The target is the PTS lactose/cellobiose transporter subunit IIA from Lactobacillaceae.

Target sequence: MDNADLEKQFNLISLAGTAKSLAYDAINKAADGDYDGAKEDLKQSDEILGKTHDIQVGDIQDLVNGDDSKKINLIDVHAQDHLMSAIEVRNLSEIIINMYQKLRSENKHE

Starting nanobody, numbered sequentially along the chain: DVQLQESGGGLVQAGGSLRLSCAASGSIDSLQIMGWWRQAPGKEREFVARITNRGSTGLADSVKGRFTISIDSAENTLALQMNRLKPEDTAVYYCFAINEEVYWGQGTQVTVSS

In silico complex, binder last:
């Protein structure tokens, strides 16, 4: 594995971990009633996940451009696992935030 | 382009404290997110803590209640206050920052003896 591949994987893993941390933080803020802070954390999570998309598009283009010898290795799979986990947490965080807002709104109608 | 330099690592007994610092070459306020990752011998880098440009913090479960992350804009530094250190906190600690790109420091060794 060459150094450029390792650096790309570290960047993907760190971006995924950062986006996940922000999504968890958004849930905690919504639980405390800070919906503006929660939405800001989710926005930043999406911005971070967007940077991973740019990296992944480059990988697809390399593969499409005819390098059949390019191999998937355990580090590439591991980086994708981090990314998928972060995307799922981000999506669940939005649902949970919306649940907090809905429950709070229903209580105010009483 | 941002250059990051860690300092403050060293040898400390279990239960002790260390404060890591990370100096940035450009304005720290222009960075979207800053934080720390660590790598123990024979293990992958793991997330430790991050702070956003609005001051929102997030810490890994393994360090919550023991570590605190902060930015000193006047000194243009990121800090990690590490309290009640354990042998399992032994690692190279890397500062990282994110704007359009991801930047890494060179790392600083923290060794916690039992």
């Amino acid at each position: 594995m060459d150094n450029a591949d390792l650096e790309k994987q570290f960047n993907l893993i760190s971006l995924a971990g950062t986006a996940k941390s922000l999504a968890y933080d958004a849930i905690n803020k919504a639980a405390d009633g800070d919906y503006d802070g929660a939405k800001e954390d989710l926005k930043q999570s999406d911005e971070i996940l967007g940077k991973t998309h740019d990296i992944q598009v480059g990988d697809i283009q390399d593969l499409v451009n005819g390098d059949d010898s390019k191999k998937i290795n355990l580090i590439d799979v591991h980086a994708q696992d981090h990314l998928m986990s972060a995307i799922e947490v981000r999506n669940l965080s939005e649902i949970i935030i919306n649940m907090y807002q809905k429950l709070r709104s229903e209580n105010k109608h009483e | 382009d941002v250059q990051l330099q860690e300092s403050g690592g060293g040898l400390v007994q279990a239960g002790g404290s260390l404060r890591l610092s990370c100096a940035a070459s450009g304005s720290i306020d222009s960075l979207q997110i800053m934080g720390w990752w660590r790598q123990a011998p024979g293990k992958e880098r793991e997330f430790v803590a991050r702070i956003t440009n609005r001051g929102s913090t997030g810490l890994a479960d393994s360090v919550k209640g023991r570590f605190t992350i902060s930015i000193d804009s006047a000194e243009n530094t990121l800090a990690l206050q590490m309290n009640r250190l354990k042998p399992e906190d032994t690692a190279v600690y890397y500062c990282f920052a994110i704007n359009e790109e991801v930047y890494w420091g060179q790392g600083t060794q923290v060794t916690v003896s039992s």

All structures and binding outcomes here are computed predictions, and none comes from an experiment.

What happens when the nanobody takes I33→G in CDR1 and V102→I in CDR3?

Prediction: Binding is much weaker. In the starting design, I33 packs against the target's T18 and I48, and V102 against its N11 and L15. This design has no reliable pose to compare. Glycine removes a hydrophobic side chain and loosens the backbone, while isoleucine adds bulk, so either could be responsible.

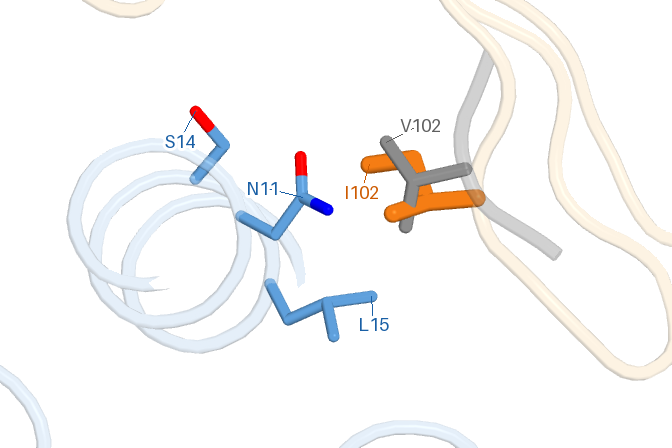
V102→I beside the target's N11, S14 and L15, with the old side chain gray, the new one orange and target residues blue. Each close-up shows one of several predicted models, with close polar atoms joined by dashes; some don't hold up in repeat predictions, and the text doesn't count them.

What does G58→T do in the nanobody's CDR2?

Prediction: Affinity falls sharply. G58 only grazes the target's S21, and with threonine the complex cannot be modelled with confidence. So light a contact explains little, but there may be no room for a side chain here.

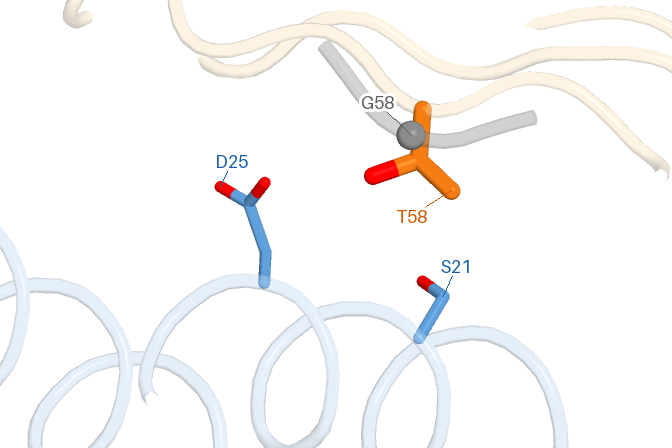
G58→T with the target's S21 and D25.

How does the CDR2 pair T52→N and G58→I fare?

Prediction: The effect on binding is strongly negative. T52 lies at the fringe of the target's L22 and Q44, and G58 at the fringe of its S21. No dependable pose emerges after the substitutions. Filling position 58 could be enough to account for this, leaving the effect of N52 unknown.

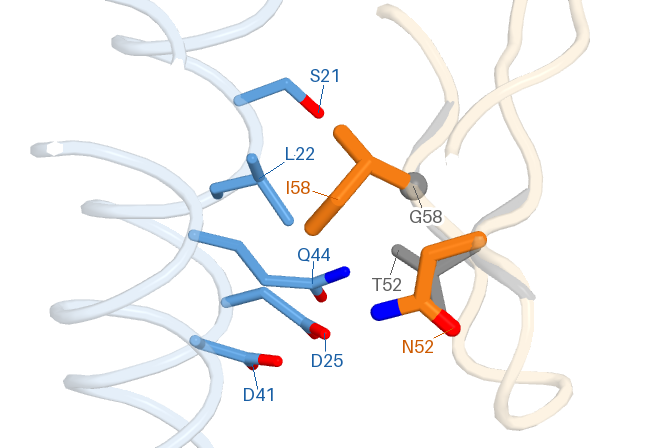
T52→N and G58→I laid onto the earlier design's pose, with the target's S21, L22, D25, D41 and Q44.

And G58→N on its own?

Prediction: This design binds far more weakly than the starting one, which remains the current lead. Asparagine is polar and could in principle hydrogen-bond to the target's nearby S21, yet no clear binding mode appears. With side chains of differing chemistry faring alike, the position probably needs glycine's small size or backbone freedom.

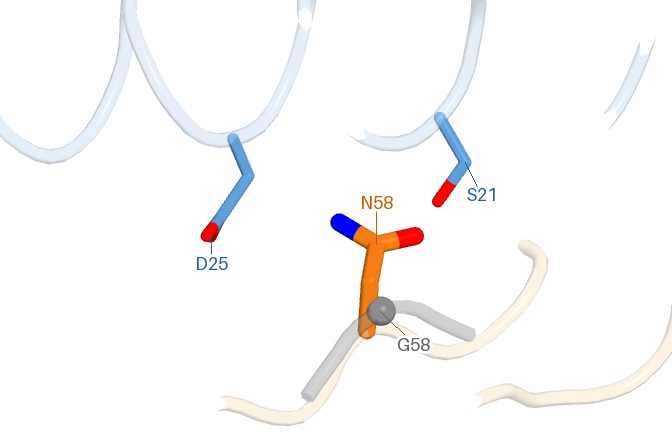
G58→N near the target's S21 and D25.

What comes of combining I33→V in CDR1 with T57→K in CDR2?

Prediction: Affinity increases greatly, and this design becomes the current lead. The shorter V33 stays against the target's T18 but no longer packs on I48. K57, like the threonine before it, only brushes the target's D25.

The hydrogen bonds change nearby. The nanobody's T52 gains one to the target's Q44, and its S56 trades the target's D25 for D41 while holding on to K29. CDR2 may be settling into a better fit, and lysine's positive charge may suit this acidic patch, but neither substitution can be credited separately.

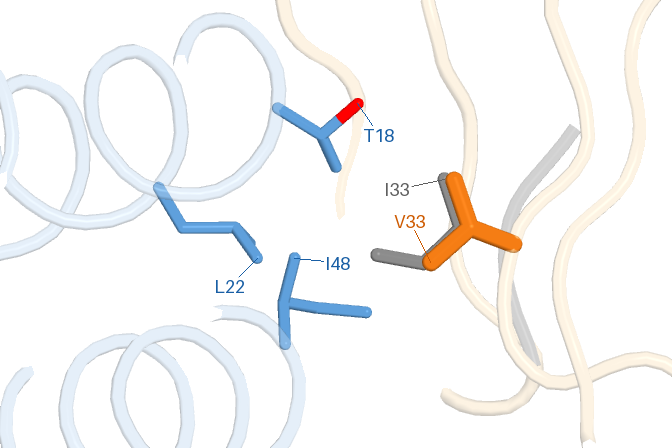
I33→V with the target's T18, L22 and I48.

What is the effect of S56→H in CDR2?

Prediction: Binding is much weaker than for the current lead. S56 hydrogen-bonds to the target's K29 and D41, whereas the histidine design finds no convincing pose. Serine's small hydroxyl can both donate and accept hydrogen bonds, and a ring probably cannot meet the same partners in that space.

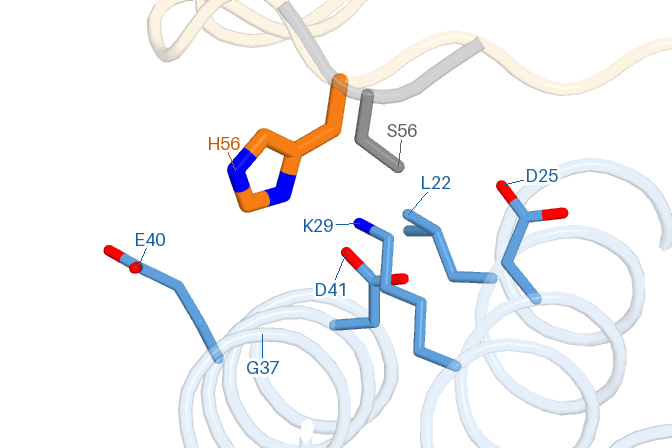
S56→H among the target's L22, D25, K29, G37, E40 and D41.

What about Q32→R in CDR1 together with S56→D?

Prediction: Affinity drops steeply. In the current lead, Q32 hydrogen-bonds to the target's E47, and S56 to its K29 and D41. The new pose is too uncertain to read. Each new charge has a possible partner but also a like charge nearby: arginine could be repelled by the target's K51, and aspartate by its D25 and D41. Their effects cannot be separated.

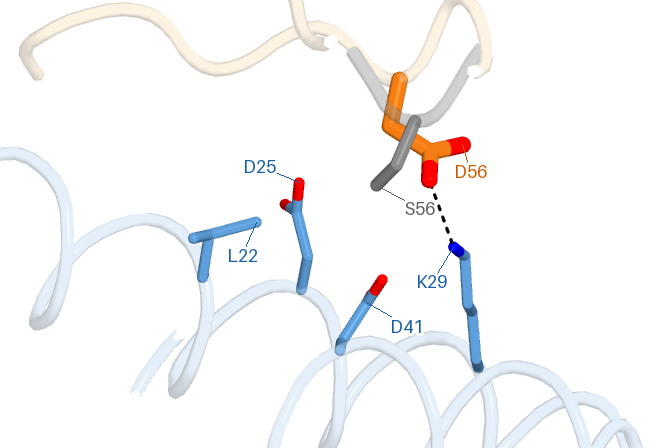
S56→D with the target's L22, D25, K29 and D41.

How does S56→H behave alongside I98→Q in CDR3?

Prediction: The effect on affinity is heavily negative, with no trustworthy pose. Besides disturbing the serine's bonds to the target's K29 and D41, this design replaces an isoleucine nestled among the target's L15, T18, I48 and K51. A polar amide seems ill suited to that largely nonpolar patch, although H56 alone already causes a large predicted loss.

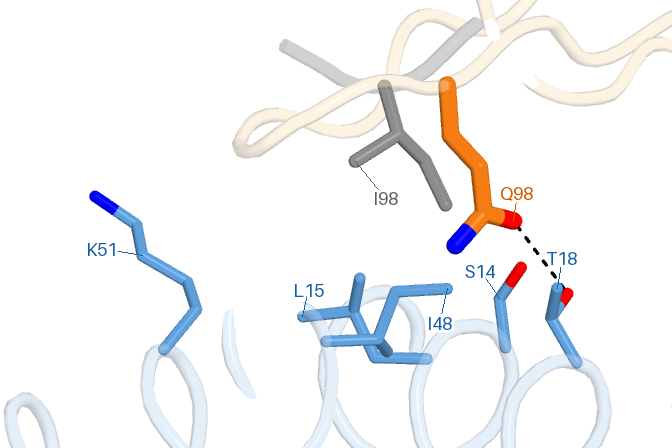
I98→Q among the target's S14, L15, T18, I48 and K51.

What does the single substitution I98→T do?

Prediction: Affinity is far lower. T98 still packs against the target's L15 but gives up T18, I48 and K51. Elsewhere, the nanobody's R50 stops packing on the target's S21, and its Q32 gains a hydrogen bond to K51. Threonine branches like isoleucine but is shorter and more polar, which suggests that this site needs a hydrophobic side chain long enough to span it.

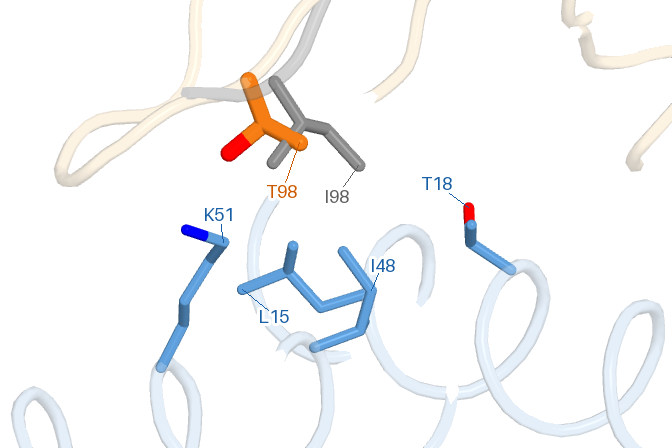
I98→T with the target's L15, T18, I48 and K51.

What follows from R50→W in CDR2?

Prediction: Binding weakens drastically. R50 hydrogen-bonds to both the side chain and the backbone of the target's S21, packs against S21 and L22, and forms a salt bridge with D25. Tryptophan yields no well-defined complex. It offers plenty of surface but no charge, and probably cannot reproduce that polar network.

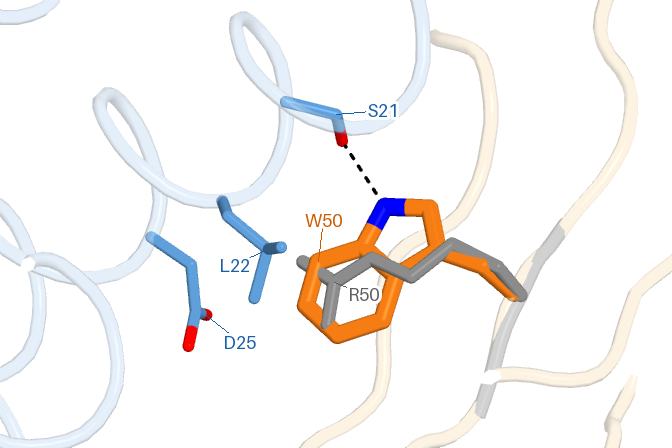
R50→W beside the target's S21, L22 and D25.

How does V102→P in CDR3 compare with the current lead?

Prediction: Affinity is essentially unchanged, and the substitution is not carried forward. Proline packs against the target's N11 and L15 just as valine does, so a compact nonpolar residue appears to be sufficient. The nanobody's Q32 adds a hydrogen bond to the target's K51, and its W104 adds packing on F10, without any clear benefit.

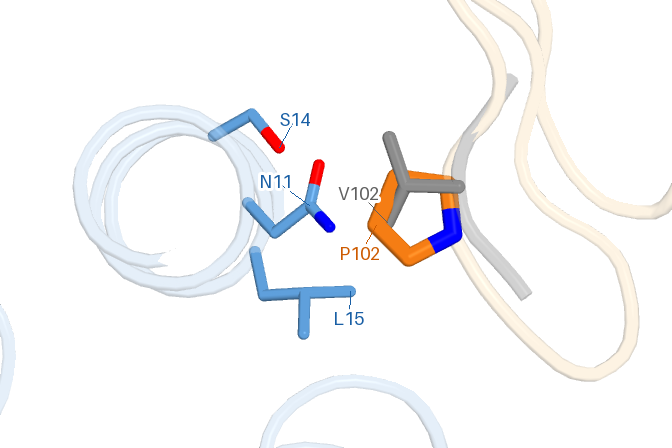
V102→P with the target's N11, S14 and L15.

What if the nanobody takes both Q32→F and S56→F?

Prediction: Binding is far weaker, and no pose can be assigned with confidence. Phenylalanine's side chain cannot make the hydrogen bonds that link Q32 to the target's E47, or S56 to its K29 and D41. Bulky nonpolar rings probably suit these charged surroundings poorly, though the share due to each is unknown.

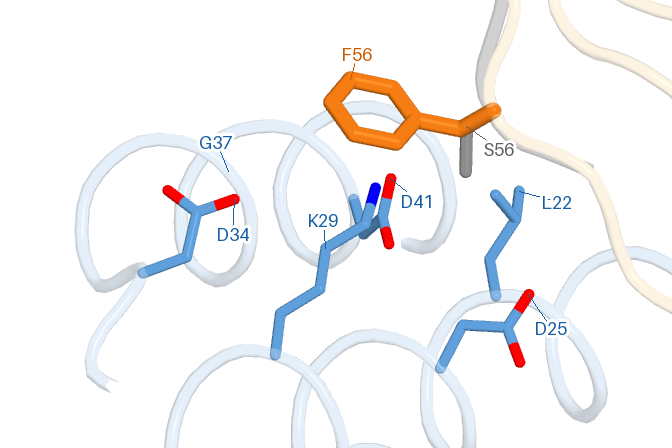
S56→F laid onto the earlier design's pose, with the target's L22, D25, K29, D34, G37 and D41.

Where does R50→F paired with V102→N lead?

Prediction: Affinity decreases sharply. Phenylalanine cannot supply arginine's hydrogen bonds to the target's S21 or its salt bridge to D25, and asparagine puts a polar group where valine rests on the target's N11 and L15. The resulting pose is unreliable. Losing the arginine may be enough by itself, so this says little about N102.

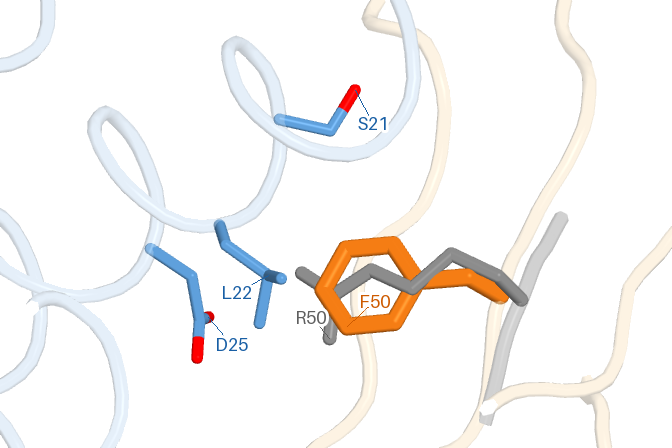
R50→F near the target's S21, L22 and D25.

What happens with R50→K?

Prediction: The effect on binding is strongly negative, even though the positive charge is retained. No credible pose replaces the one in which arginine engages the target's S21, L22 and D25. Taken with the aromatic substitutions, this suggests that the site depends on arginine's reach and its flat guanidinium group, which can donate hydrogen bonds in several directions.

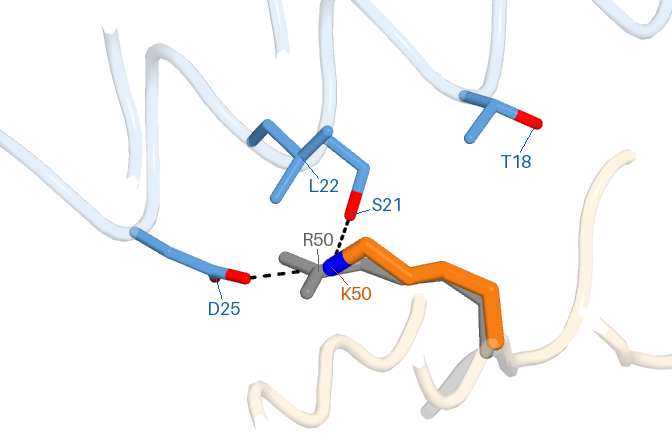
R50→K with the target's T18, S21, L22 and D25.

What does M34→V do in CDR1?

Prediction: Binding is stronger, and this design takes over as the current lead. Neither methionine nor valine makes lasting contact with the target. Elsewhere, the nanobody's Q32 gains a hydrogen bond to the target's K51, and its R54 packs against Q44. Valine may subtly reposition the loops, but the contacts do not settle the cause, since the same Q32 bond also appears in designs that bring no improvement.

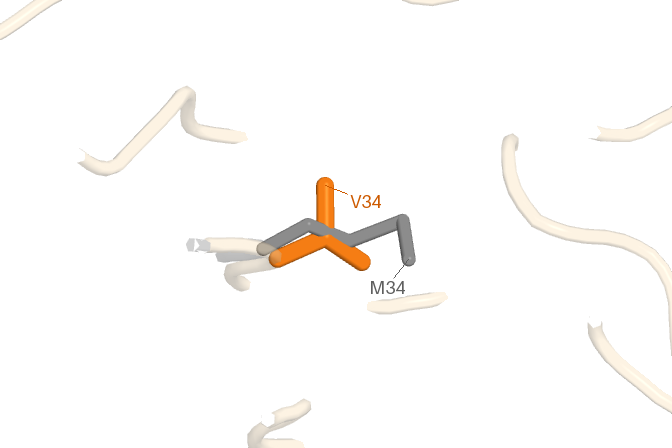
M34→V, with no target residue close enough to be drawn.

How does F96→H in CDR3 turn out?

Prediction: Affinity is higher, making this the current lead. F96 only skims the target's T18, whereas H96 packs against the target's S14 and hydrogen-bonds to it. Histidine keeps a flat ring while adding polar nitrogens, which plausibly makes it a better neighbor for a serine hydroxyl.

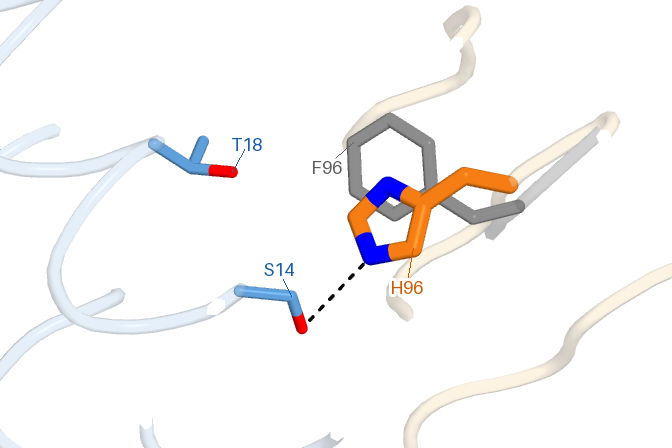
F96→H with the target's S14 and T18.

That design is the best overall. It carries I33→V, M34→V, T57→K and F96→H, and its predicted binding is much stronger than the starting nanobody's, with a confidently modelled interface.

Final sequence: DVQLQESGGGLVQAGGSLRLSCAASGSIDSLQVVGWWRQAPGKEREFVARITNRGSKGLADSVKGRFTISIDSAENTLALQMNRLKPEDTAVYYCHAINEEVYWGQGTQVTVSS

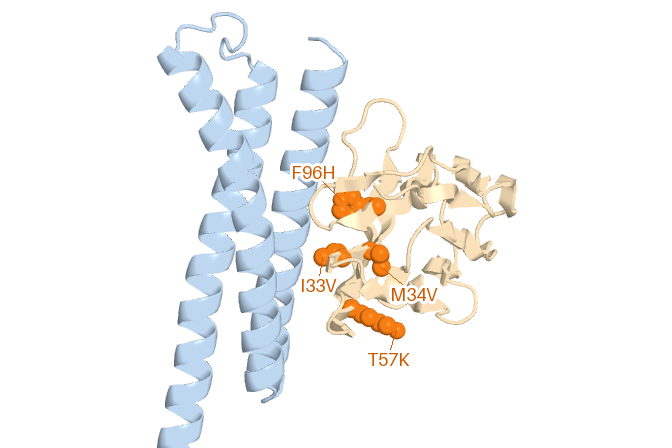
The whole final complex, with the target pale blue, the nanobody pale orange and the side chains that differ from the start shown as orange spheres.

The predictions favor a binder that combines close hydrophobic packing with precisely placed polar groups on this target's helices. The clearest preferences are for arginine at nanobody position 50, facing the target's S21, L22 and D25, and isoleucine at 98, spanning its L15, T18, I48 and K51. In CDR2, they also favor a small serine at 56 between the target's K29 and D41, and glycine at 58.

Histidine at 96 suits the target's S14, and valine or proline at 102 suits its N11 and L15. Valine is favored at 34, apparently indirectly, while V33 and K57 are supported only as a pair. Q32, which bonds to the target's E47 and K51, and T52, which bonds to its Q44, are sensible to keep, though neither is varied alone. The nanobody's framework residues W37, E44, R45, F47 and W104 also contact the target, but their alternatives are untested.

The predictions argue against adding a side chain at 58, enlarging 56, making 98 shorter or more polar, and replacing R50, even with another positively charged residue.